An isoleucine on a surface loop sat at the heart of this site, touched by both the first and third binding loops of a nanobody. It belonged to our target, the GTP-dependent dephospho-CoA kinase of Methanosarcina mazei. All structures and binding outcomes here were predicted by computer, not measured.

The target sequence: MSVHIELPRELRPLMKKPLGILYRGKGRDTIEKFAGELSSPTKLISVGDVTTFHLLEAGIIPDICIVDDRTKRKPVSSDVSVRNRDKVYEEVSVDNPAGIITDELIRTLCEAFASEKLLRIFVRGEEDLATLPVILLAPPGSVVLYGQPDEGVVFVEVTEKKKEEIRALFEKLISKNQNNELDKIRRILDGHKDN

The starting nanobody: QVQLVESGGALVQPGGSLRLSCAASGFTSSIREIRWYRQAPGKEREWVAGIKMLSGKTSYEDSVEGRFTISRDDARNTVYLQMNSLKPEDTAVYYCAALVLDPNPDPVAYWGQGTQVTVSS

Here is the predicted structure of the unmutated complex.
Amino acid sequence: MSVHIELPRELRPLMKKPLGILYRGKGRDTIEKFAGELSSPTKLISVGDVTTFHLLEAGIIPDICIVDDRTKRKPVSSDVSVRNRDKVYEEVSVDNPAGIITDELIRTLCEAFASEKLLRIFVRGEEDLATLPVILLAPPGSVVLYGQPDEGVVFVEVTEKKKEEIRALFEKLISKNQNNELDKIRRILDGHKDN
Amino acid sequence: QVQLVESGGALVQPGGSLRLSCAASGFTSSIREIRWYRQAPGKEREWVAGIKMLSGKTSYEDSVEGRFTISRDDARNTVYLQMNSLKPEDTAVYYCAALVLDPNPDPVAYWGQGTQVTVSS
Repeated sequence: MSVHIELPRELRPLMKKPLGILYRGKGRDTIEKFAGELSSPTKLISVGDVTTFHLLEAGIIPDICIVDDRTKRKPVSSDVSVRNRDKVYEEVSVDNPAGIITDELIRTLCEAFASEKLLRIFVRGEEDLATLPVILLAPPGSVVLYGQPDEGVVFVEVTEKKKEEIRALFEKLISKNQNNELDKIRRILDGHKDN
Repeated sequence: QVQLVESGGALVQPGGSLRLSCAASGFTSSIREIRWYRQAPGKEREWVAGIKMLSGKTSYEDSVEGRFTISRDDARNTVYLQMNSLKPEDTAVYYCAALVLDPNPDPVAYWGQGTQVTVSS
């Protein structure tokens, strides 16, 4: 039995507002506007295929990237000259249908932040709501980057104040979802609050 | 391509110190992070420490924090792992890895051959 949080229609306008600083622009040019501000985040997290691609193109390697399952890459060649060459990201897949946040996604993120491994999370479905649990679970001082469709890239500095803002939003989502299993999700997200 | 050579592994007594070196050659300007890993007999390779080359930021696995220090010498393209207060459980082959972007662009890791550290009385 899966536990999930659905985005109620009346809360959709809140989710369209940038959760941090919006850097307007397209492609690599947008990354360049804030690249100097990425000197020392505790963790760097990217959400979305396009944002992740342009970060990598600019030479910036996120600690965690969350992308559409369709972006899986070819296996590395078996050429002898590259035998000491390996993939950087450990790769995991999760289900997250559009308009919801699944228990599977939340638990995968919790495990990702408990690890020092570099992780690529492939989402079957839509990754757009993943930013909420990412902010709640990331260590303070982390930066979360995600795309704002047709506008640019949103830069979220993870502070205790930001976590409280997102926690309040998340509680609104939970209160609109009548499900006994949501208390488990709340406890998981609250457990990272004290860290 | 990037090539890495580790050195400095040795047999030491508990409580002793060692400094490991990771010397890089090839396209070293493309290196974004250097990480140290270790692998004890019969165990999986585990991350130990890392340094991000653009920011200089260092990070450490919990069991070594406070005892191990990563540093770099850019003139020699070398990263060091200073290991103090060594314990028998630190016994392992130590590897360095360079995280590099390939043309696709996707990060890849280049590995060295490893250097043996043995901590025993």

That isoleucine, Ile61, formed a hydrophobic patch with the target's Phe53, Leu56, Val88 and Tyr89, bordered by the charged Asp63, Arg85, Glu116 and Arg120. Of the nanobody's binding loops, CDR3 covered the patch, while CDR1 and CDR2 lay alongside. Each variant was built on, and compared with, the best design so far, the incumbent.

## Position 105

Changing proline 105 to glycine was predicted to weaken binding. This CDR3 proline had rested against the target's helical Phe53, Leu56 and Glu57, and with glycine the nanobody could not be placed reliably. Lost packing and a looser loop were both plausible causes.

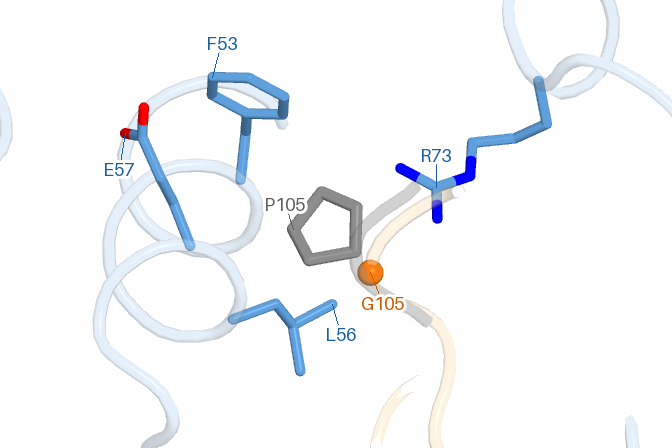
Proline 105 (gray) to glycine (orange), with the target's Phe53, Leu56, Glu57 and Arg73 in blue. These views use one predicted model apiece and draw its polar contacts as dashes; the text follows the consensus of the predictions, so the two can differ.

## Position 107

With proline 107 to glycine, predicted affinity also fell. The ring had nestled among the target's Leu56, Ile61, Val88 and Tyr89. The variant's placement was uncertain, but glycine presumably left too little to cover that hydrophobic surface.

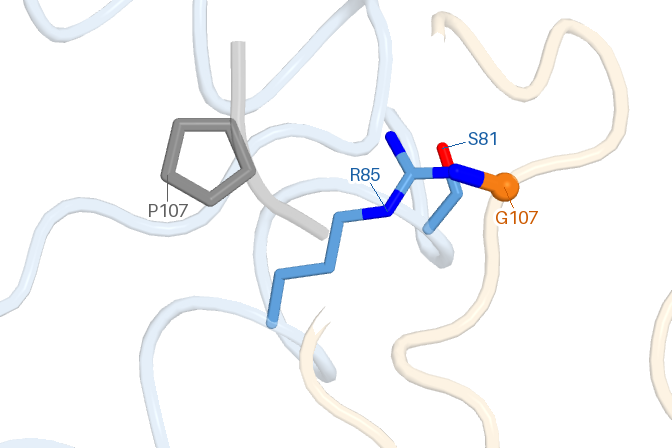
Proline 107 to glycine, with the old binder overlaid on the new pose near the target's Ser81 and Arg85.

## Positions 32, 105 and 108

Arginine 32 to threonine, proline 105 to isoleucine and valine 108 to tryptophan were together predicted to be very harmful. The original residues had met the target at Gly59 and Ile61, the Phe53 helix, and Arg85, respectively. No dependable binding mode emerged, and no single substitution could be blamed.

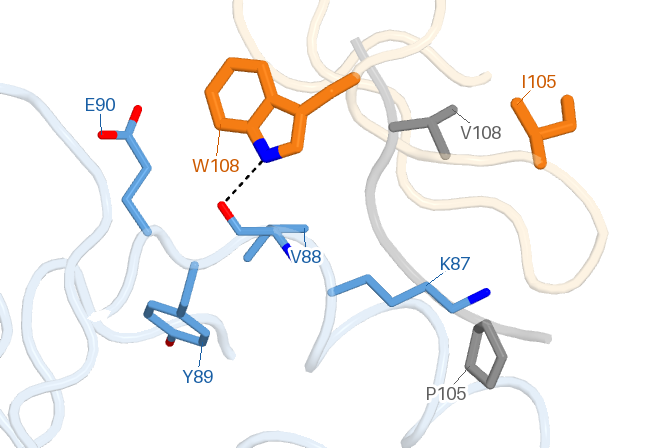
Valine 108 to tryptophan and proline 105 to isoleucine, with the old binder overlaid on the new pose near the target's Lys87 through Glu90.

## Position 57

Lysine 57 to arginine was expected to reduce affinity. This CDR2 lysine had touched the target's Ser40 and hydrogen-bonded to the backbone of Pro41. Arginine kept the charge, and without a trustworthy structure the loss went unexplained.

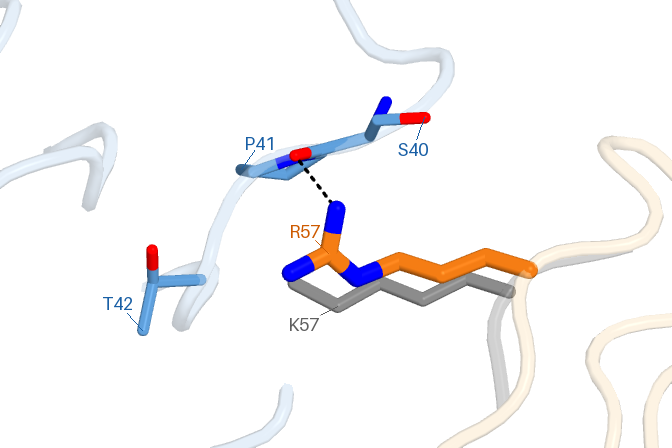
Lysine 57 to arginine, beside the target's Ser40, Pro41 and Thr42.

## Position 106

Predicted affinity rose with aspartate 106 to glutamate, and this variant became the incumbent. Both acids formed a salt bridge from CDR3 to the target's Arg120. Glutamate's extra methylene may have let the charges meet more comfortably, although the contacts alone did not show why it was preferred.

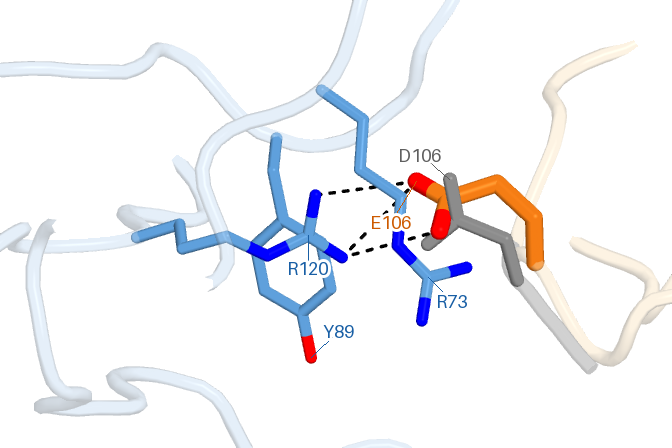
Aspartate 106 to glutamate, with the target's Arg73, Tyr89 and Arg120.

## Position 33

Glutamate 33 to arginine improved the modelled interface and was carried forward. The CDR1 glutamate had lacked a stable partner, whereas arginine formed a salt bridge with the target's Asp63 and a hydrogen bond to the Ile61 backbone. Matching the local charge apparently outweighed a lost hydrogen bond between the binder's Trp111 and the target's Asp86.

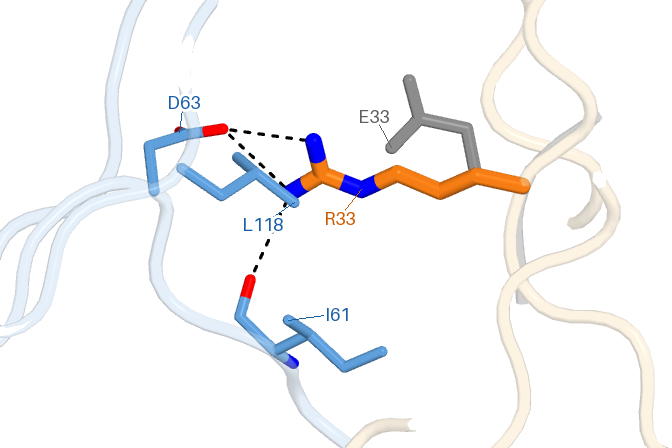
Glutamate 33 to arginine, with the target's Ile61, Asp63 and Leu118.

## Positions 32, 57 and 105

A variant combining arginine 32 to aspartate, lysine 57 to tyrosine and proline 105 to leucine was predicted to bind more tightly, and all three were kept. Asp32 stayed against the target's Ile61 but let go of Gly59. Tyr57 traded backbone hydrogen bonds for packing against the target's Thr42, and Leu105 covered the same helix as proline had.

Elsewhere, the binder's Lys52 gained a salt bridge to the target's Asp63, and the binder's Pro107 a backbone hydrogen bond to the target's Val88. The nanobody may have settled differently, so the credit belonged to the set.

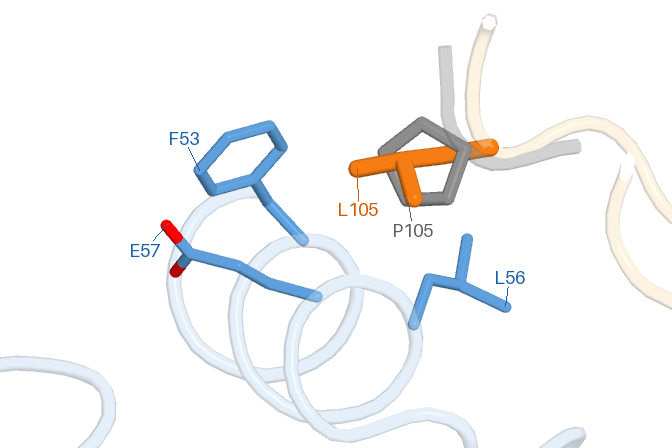
Proline 105 to leucine, with the target's Phe53, Leu56 and Glu57.

## Position 107 again

Proline 107 to leucine was predicted to be harmless but no better, so proline stayed. Leucine preserved the packing against the target's Ile61, Val88 and Tyr89, and the backbone bond to Val88. Set beside the glycine result, this suggested that hydrophobic bulk mattered more than the ring.

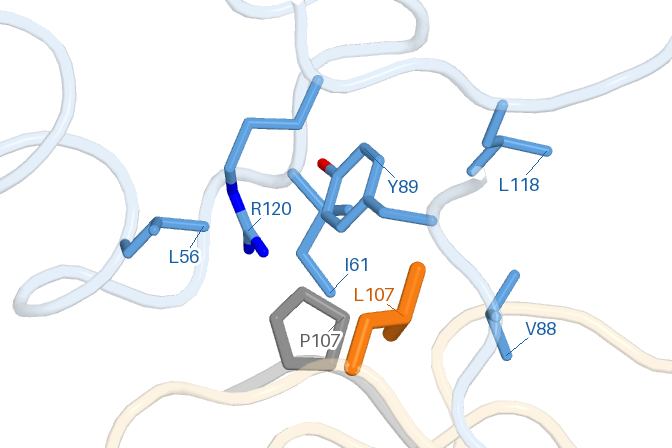
Proline 107 to leucine, among the target's Leu56, Ile61, Val88 and Tyr89.

## Position 33 again

The modelled interface deteriorated with arginine 33 to glutamine. The links to the target's Asp63 and Ile61 disappeared, and glutamine merely grazed Leu118. Polarity alone seemed insufficient without arginine's charge and reach.

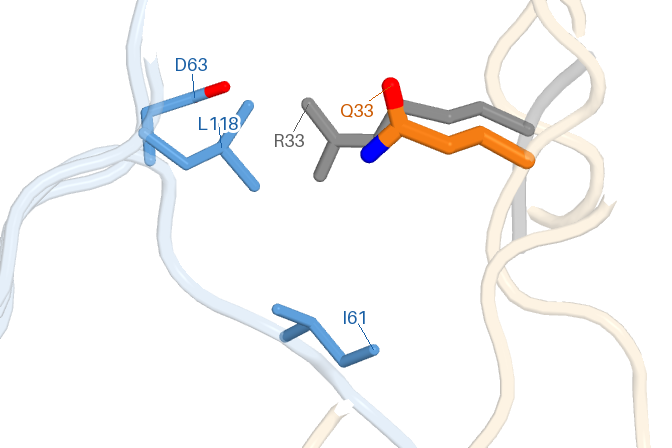
Arginine 33 to glutamine, with the target's Ile61, Asp63 and Leu118.

## Position 105 again

Leucine 105 to glycine lowered predicted affinity. Leucine had covered the target's Phe53, Leu56 and Glu57, while glycine only brushed Leu56. Glycine had now lost to both proline and leucine, which implied that this helix needed a side chain against it.

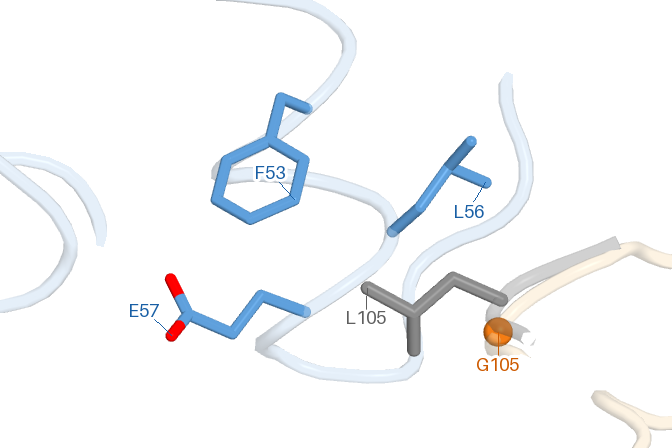
Leucine 105 to glycine, with the target's Phe53, Leu56 and Glu57.

## Positions 55, 106 and 110

Serine 55 to tyrosine, glutamate 106 to tryptophan and tyrosine 110 to arginine were jointly expected to reduce affinity sharply. The old residues had engaged the target's Ser39, Arg120 and Arg85, respectively, and the variant had no convincing placement. Removing a salt bridge or bringing a positive charge toward Arg85 might have hurt, but neither was tested alone.

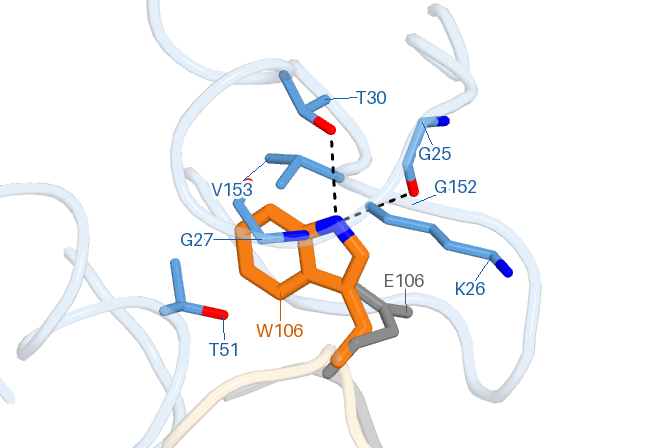
Glutamate 106 to tryptophan, with the old binder overlaid on the new pose near the target's Lys26, Thr30, Thr51 and Val153.

## Positions 35, 52 and 108

With arginine 35 to phenylalanine, lysine 52 to asparagine and valine 108 to tyrosine, the nanobody was predicted to bind far more weakly. The first two substitutions erased salt bridges to the target's Glu116 and Asp63. Tyr108 reached beyond the target's Arg85 to Asp79, Asp86 and Lys87. The lost charge pairs were a likely cause, though the effects could not be separated.

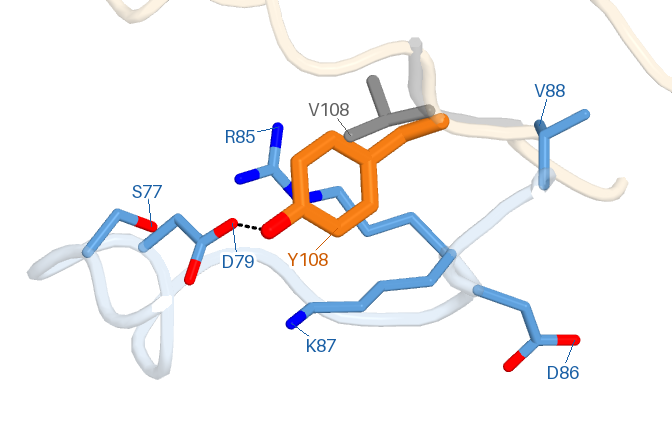
Valine 108 to tyrosine, with the target's Asp79, Arg85, Asp86 and Lys87.

## Position 101

Leucine 101 to valine was predicted to be helpful and entered the incumbent. Both side chains touched the target's Leu56, Gly59 and Ile61, but with valine the binder's Pro107 regained contact with Leu56. The shorter residue perhaps let CDR3 sit more snugly.

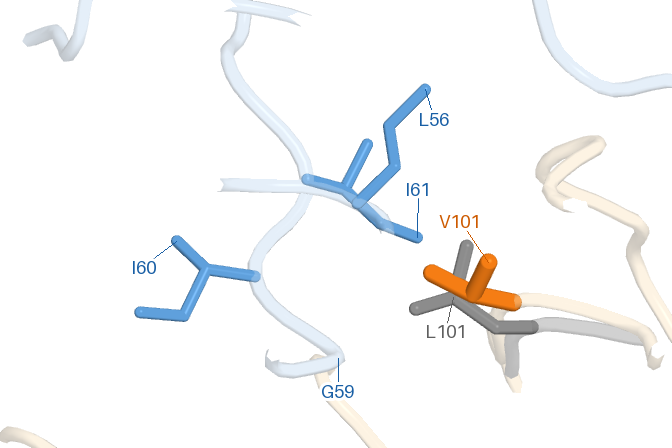
Leucine 101 to valine, with the target's Leu56, Gly59, Ile60 and Ile61.

## Position 54

Predicted affinity held steady with leucine 54 to arginine, which was not kept. This CDR2 leucine had skimmed the target's Ala35, while arginine lay against Ile60. Any benefit may have been offset by losses elsewhere, including the salt bridge from the binder's Arg35 to the target's Glu116.

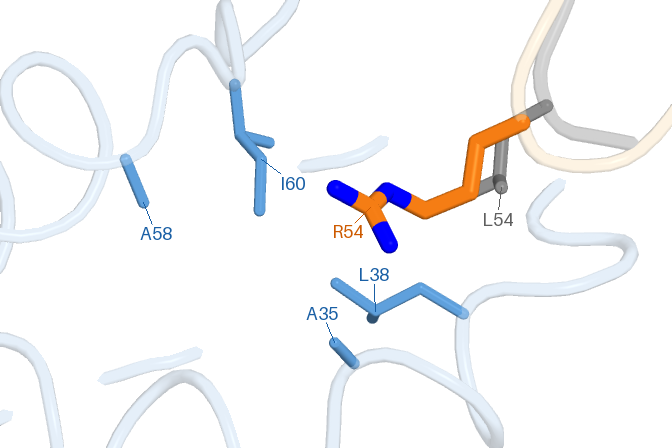
Leucine 54 to arginine, with the target's Ala35, Leu38, Ala58 and Ile60.

## Position 101 again

Valine 101 to tryptophan made the modelled interface deteriorate severely. Tryptophan hydrogen-bonded to the backbone of the target's Leu56 but lost Ile61, and the binder's Leu105 came away from Leu56. The large ring probably did not fit a space that had already favored valine over leucine.

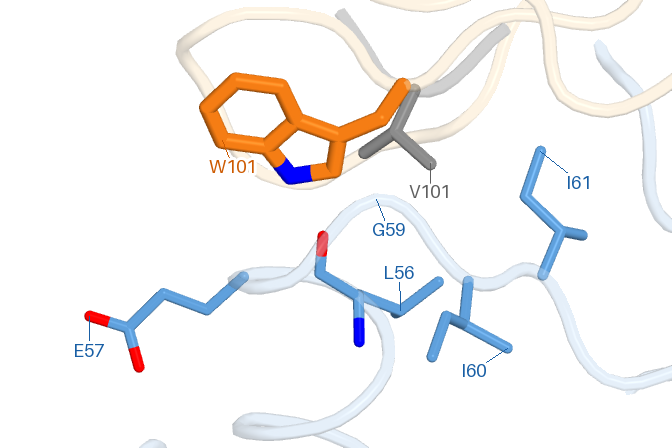
Valine 101 to tryptophan, with the target's Leu56, Glu57, Gly59 and Ile61.

## An aromatic at position 105

Leucine 105 to tyrosine left predicted affinity about the same, and leucine remained. Tyrosine held on to the target's Phe53, exchanged Leu56 for Glu57, and used its backbone to hydrogen-bond with Arg73. This position seemed much more tolerant of size than the binder's position 101.

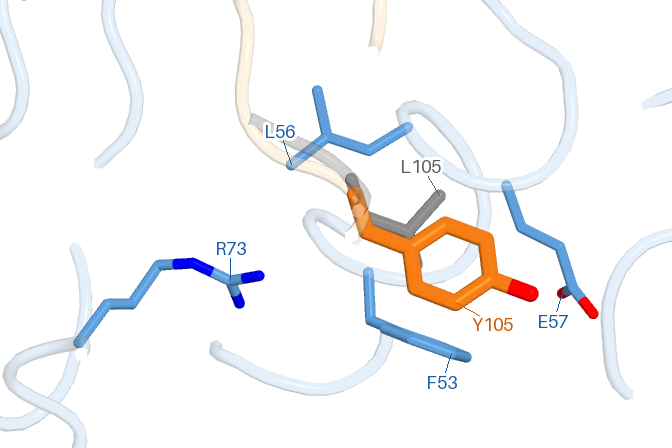
Leucine 105 to tyrosine, with the target's Phe53, Leu56, Glu57 and Arg73.

## Position 55

Serine 55 to glutamine was expected neither to enhance nor to reduce affinity, so the incumbent stood. Serine's hydrogen bond to the backbone of the target's Ser39 gave way to packing against Leu38 and Ser40, apparently an even trade.

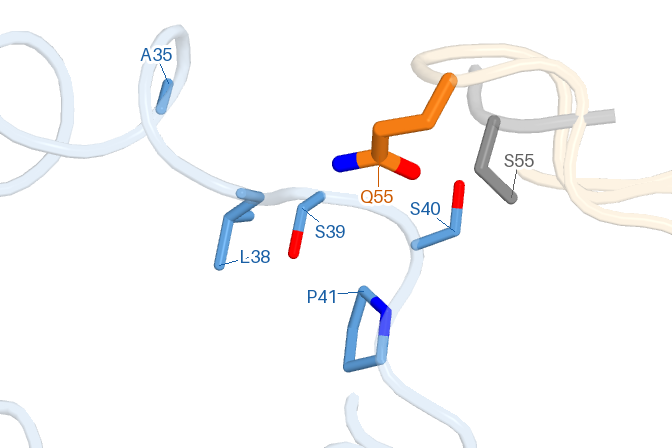
Serine 55 to glutamine, with the target's Leu38, Ser39 and Ser40.

## Positions 55, 105 and 110

Serine 55 to asparagine, leucine 105 to valine and tyrosine 110 to asparagine were together predicted to be neutral, and were not adopted. Asn55 kept the bond to the target's Ser39, and Val105 still met the target's Phe53 and Leu56. Asn110 lost the target's Val82 and Arg85, and the binder's Asp102 lost its salt bridge to Arg85. Those contacts were presumably either dispensable or compensated.

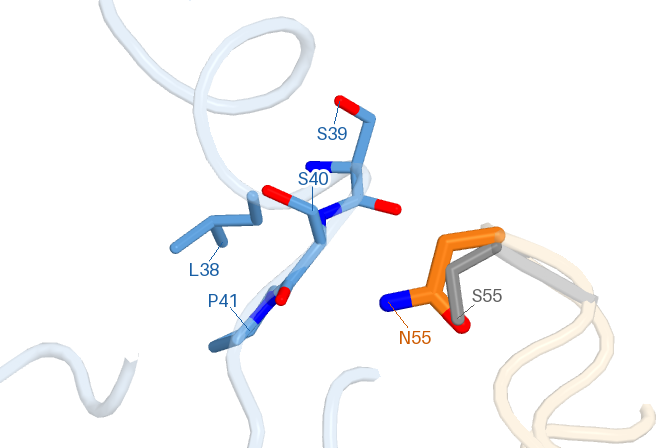
Serine 55 to asparagine, with the target's Leu38 through Pro41.

## What the predictions favored

The best design was the incumbent established by leucine 101 to valine, and it was predicted to bind far more tightly than the start, with a confidently modelled interface. It also carried Asp32, Arg33, Tyr57, Leu105 and Glu106.

Its sequence: QVQLVESGGALVQPGGSLRLSCAASGFTSSIDRIRWYRQAPGKEREWVAGIKMLSGYTSYEDSVEGRFTISRDDARNTVYLQMNSLKPEDTAVYYCAALVVDPNLEPVAYWGQGTQVTVSS

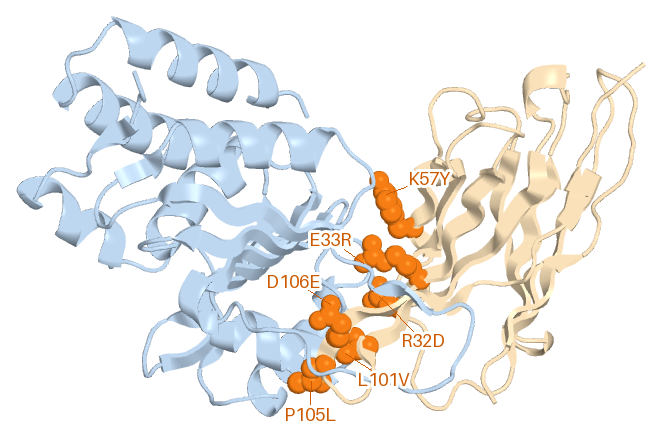
The whole final complex, with the target pale blue, the binder pale orange and the side chains that differ from the start as orange spheres.

Over the target's hydrophobic patch, the predictions favored well-sized CDR3 side chains. Binder position 101 did best with a compact valine, and 107 accepted proline or leucine. Position 105 needed something to lay against the helix, with leucine and tyrosine about equal.

Around the patch, they favored complementary charge, most clearly the binder's Arg33 facing the target's Asp63 and its Glu106 facing the target's Arg120. The binder's Arg35 and Lys52 also looked worth keeping, though they were changed only in combination. Backbone hydrogen bonds from binder positions 107, 109 and 111 completed the interface, while 54 and 55 allowed some freedom.

The binder choices to avoid were glycine at 105 or 107, a bulky ring at 101, arginine at 57, glutamate or glutamine at 33, and combinations that stripped the charges from 35 and 52 or from 106.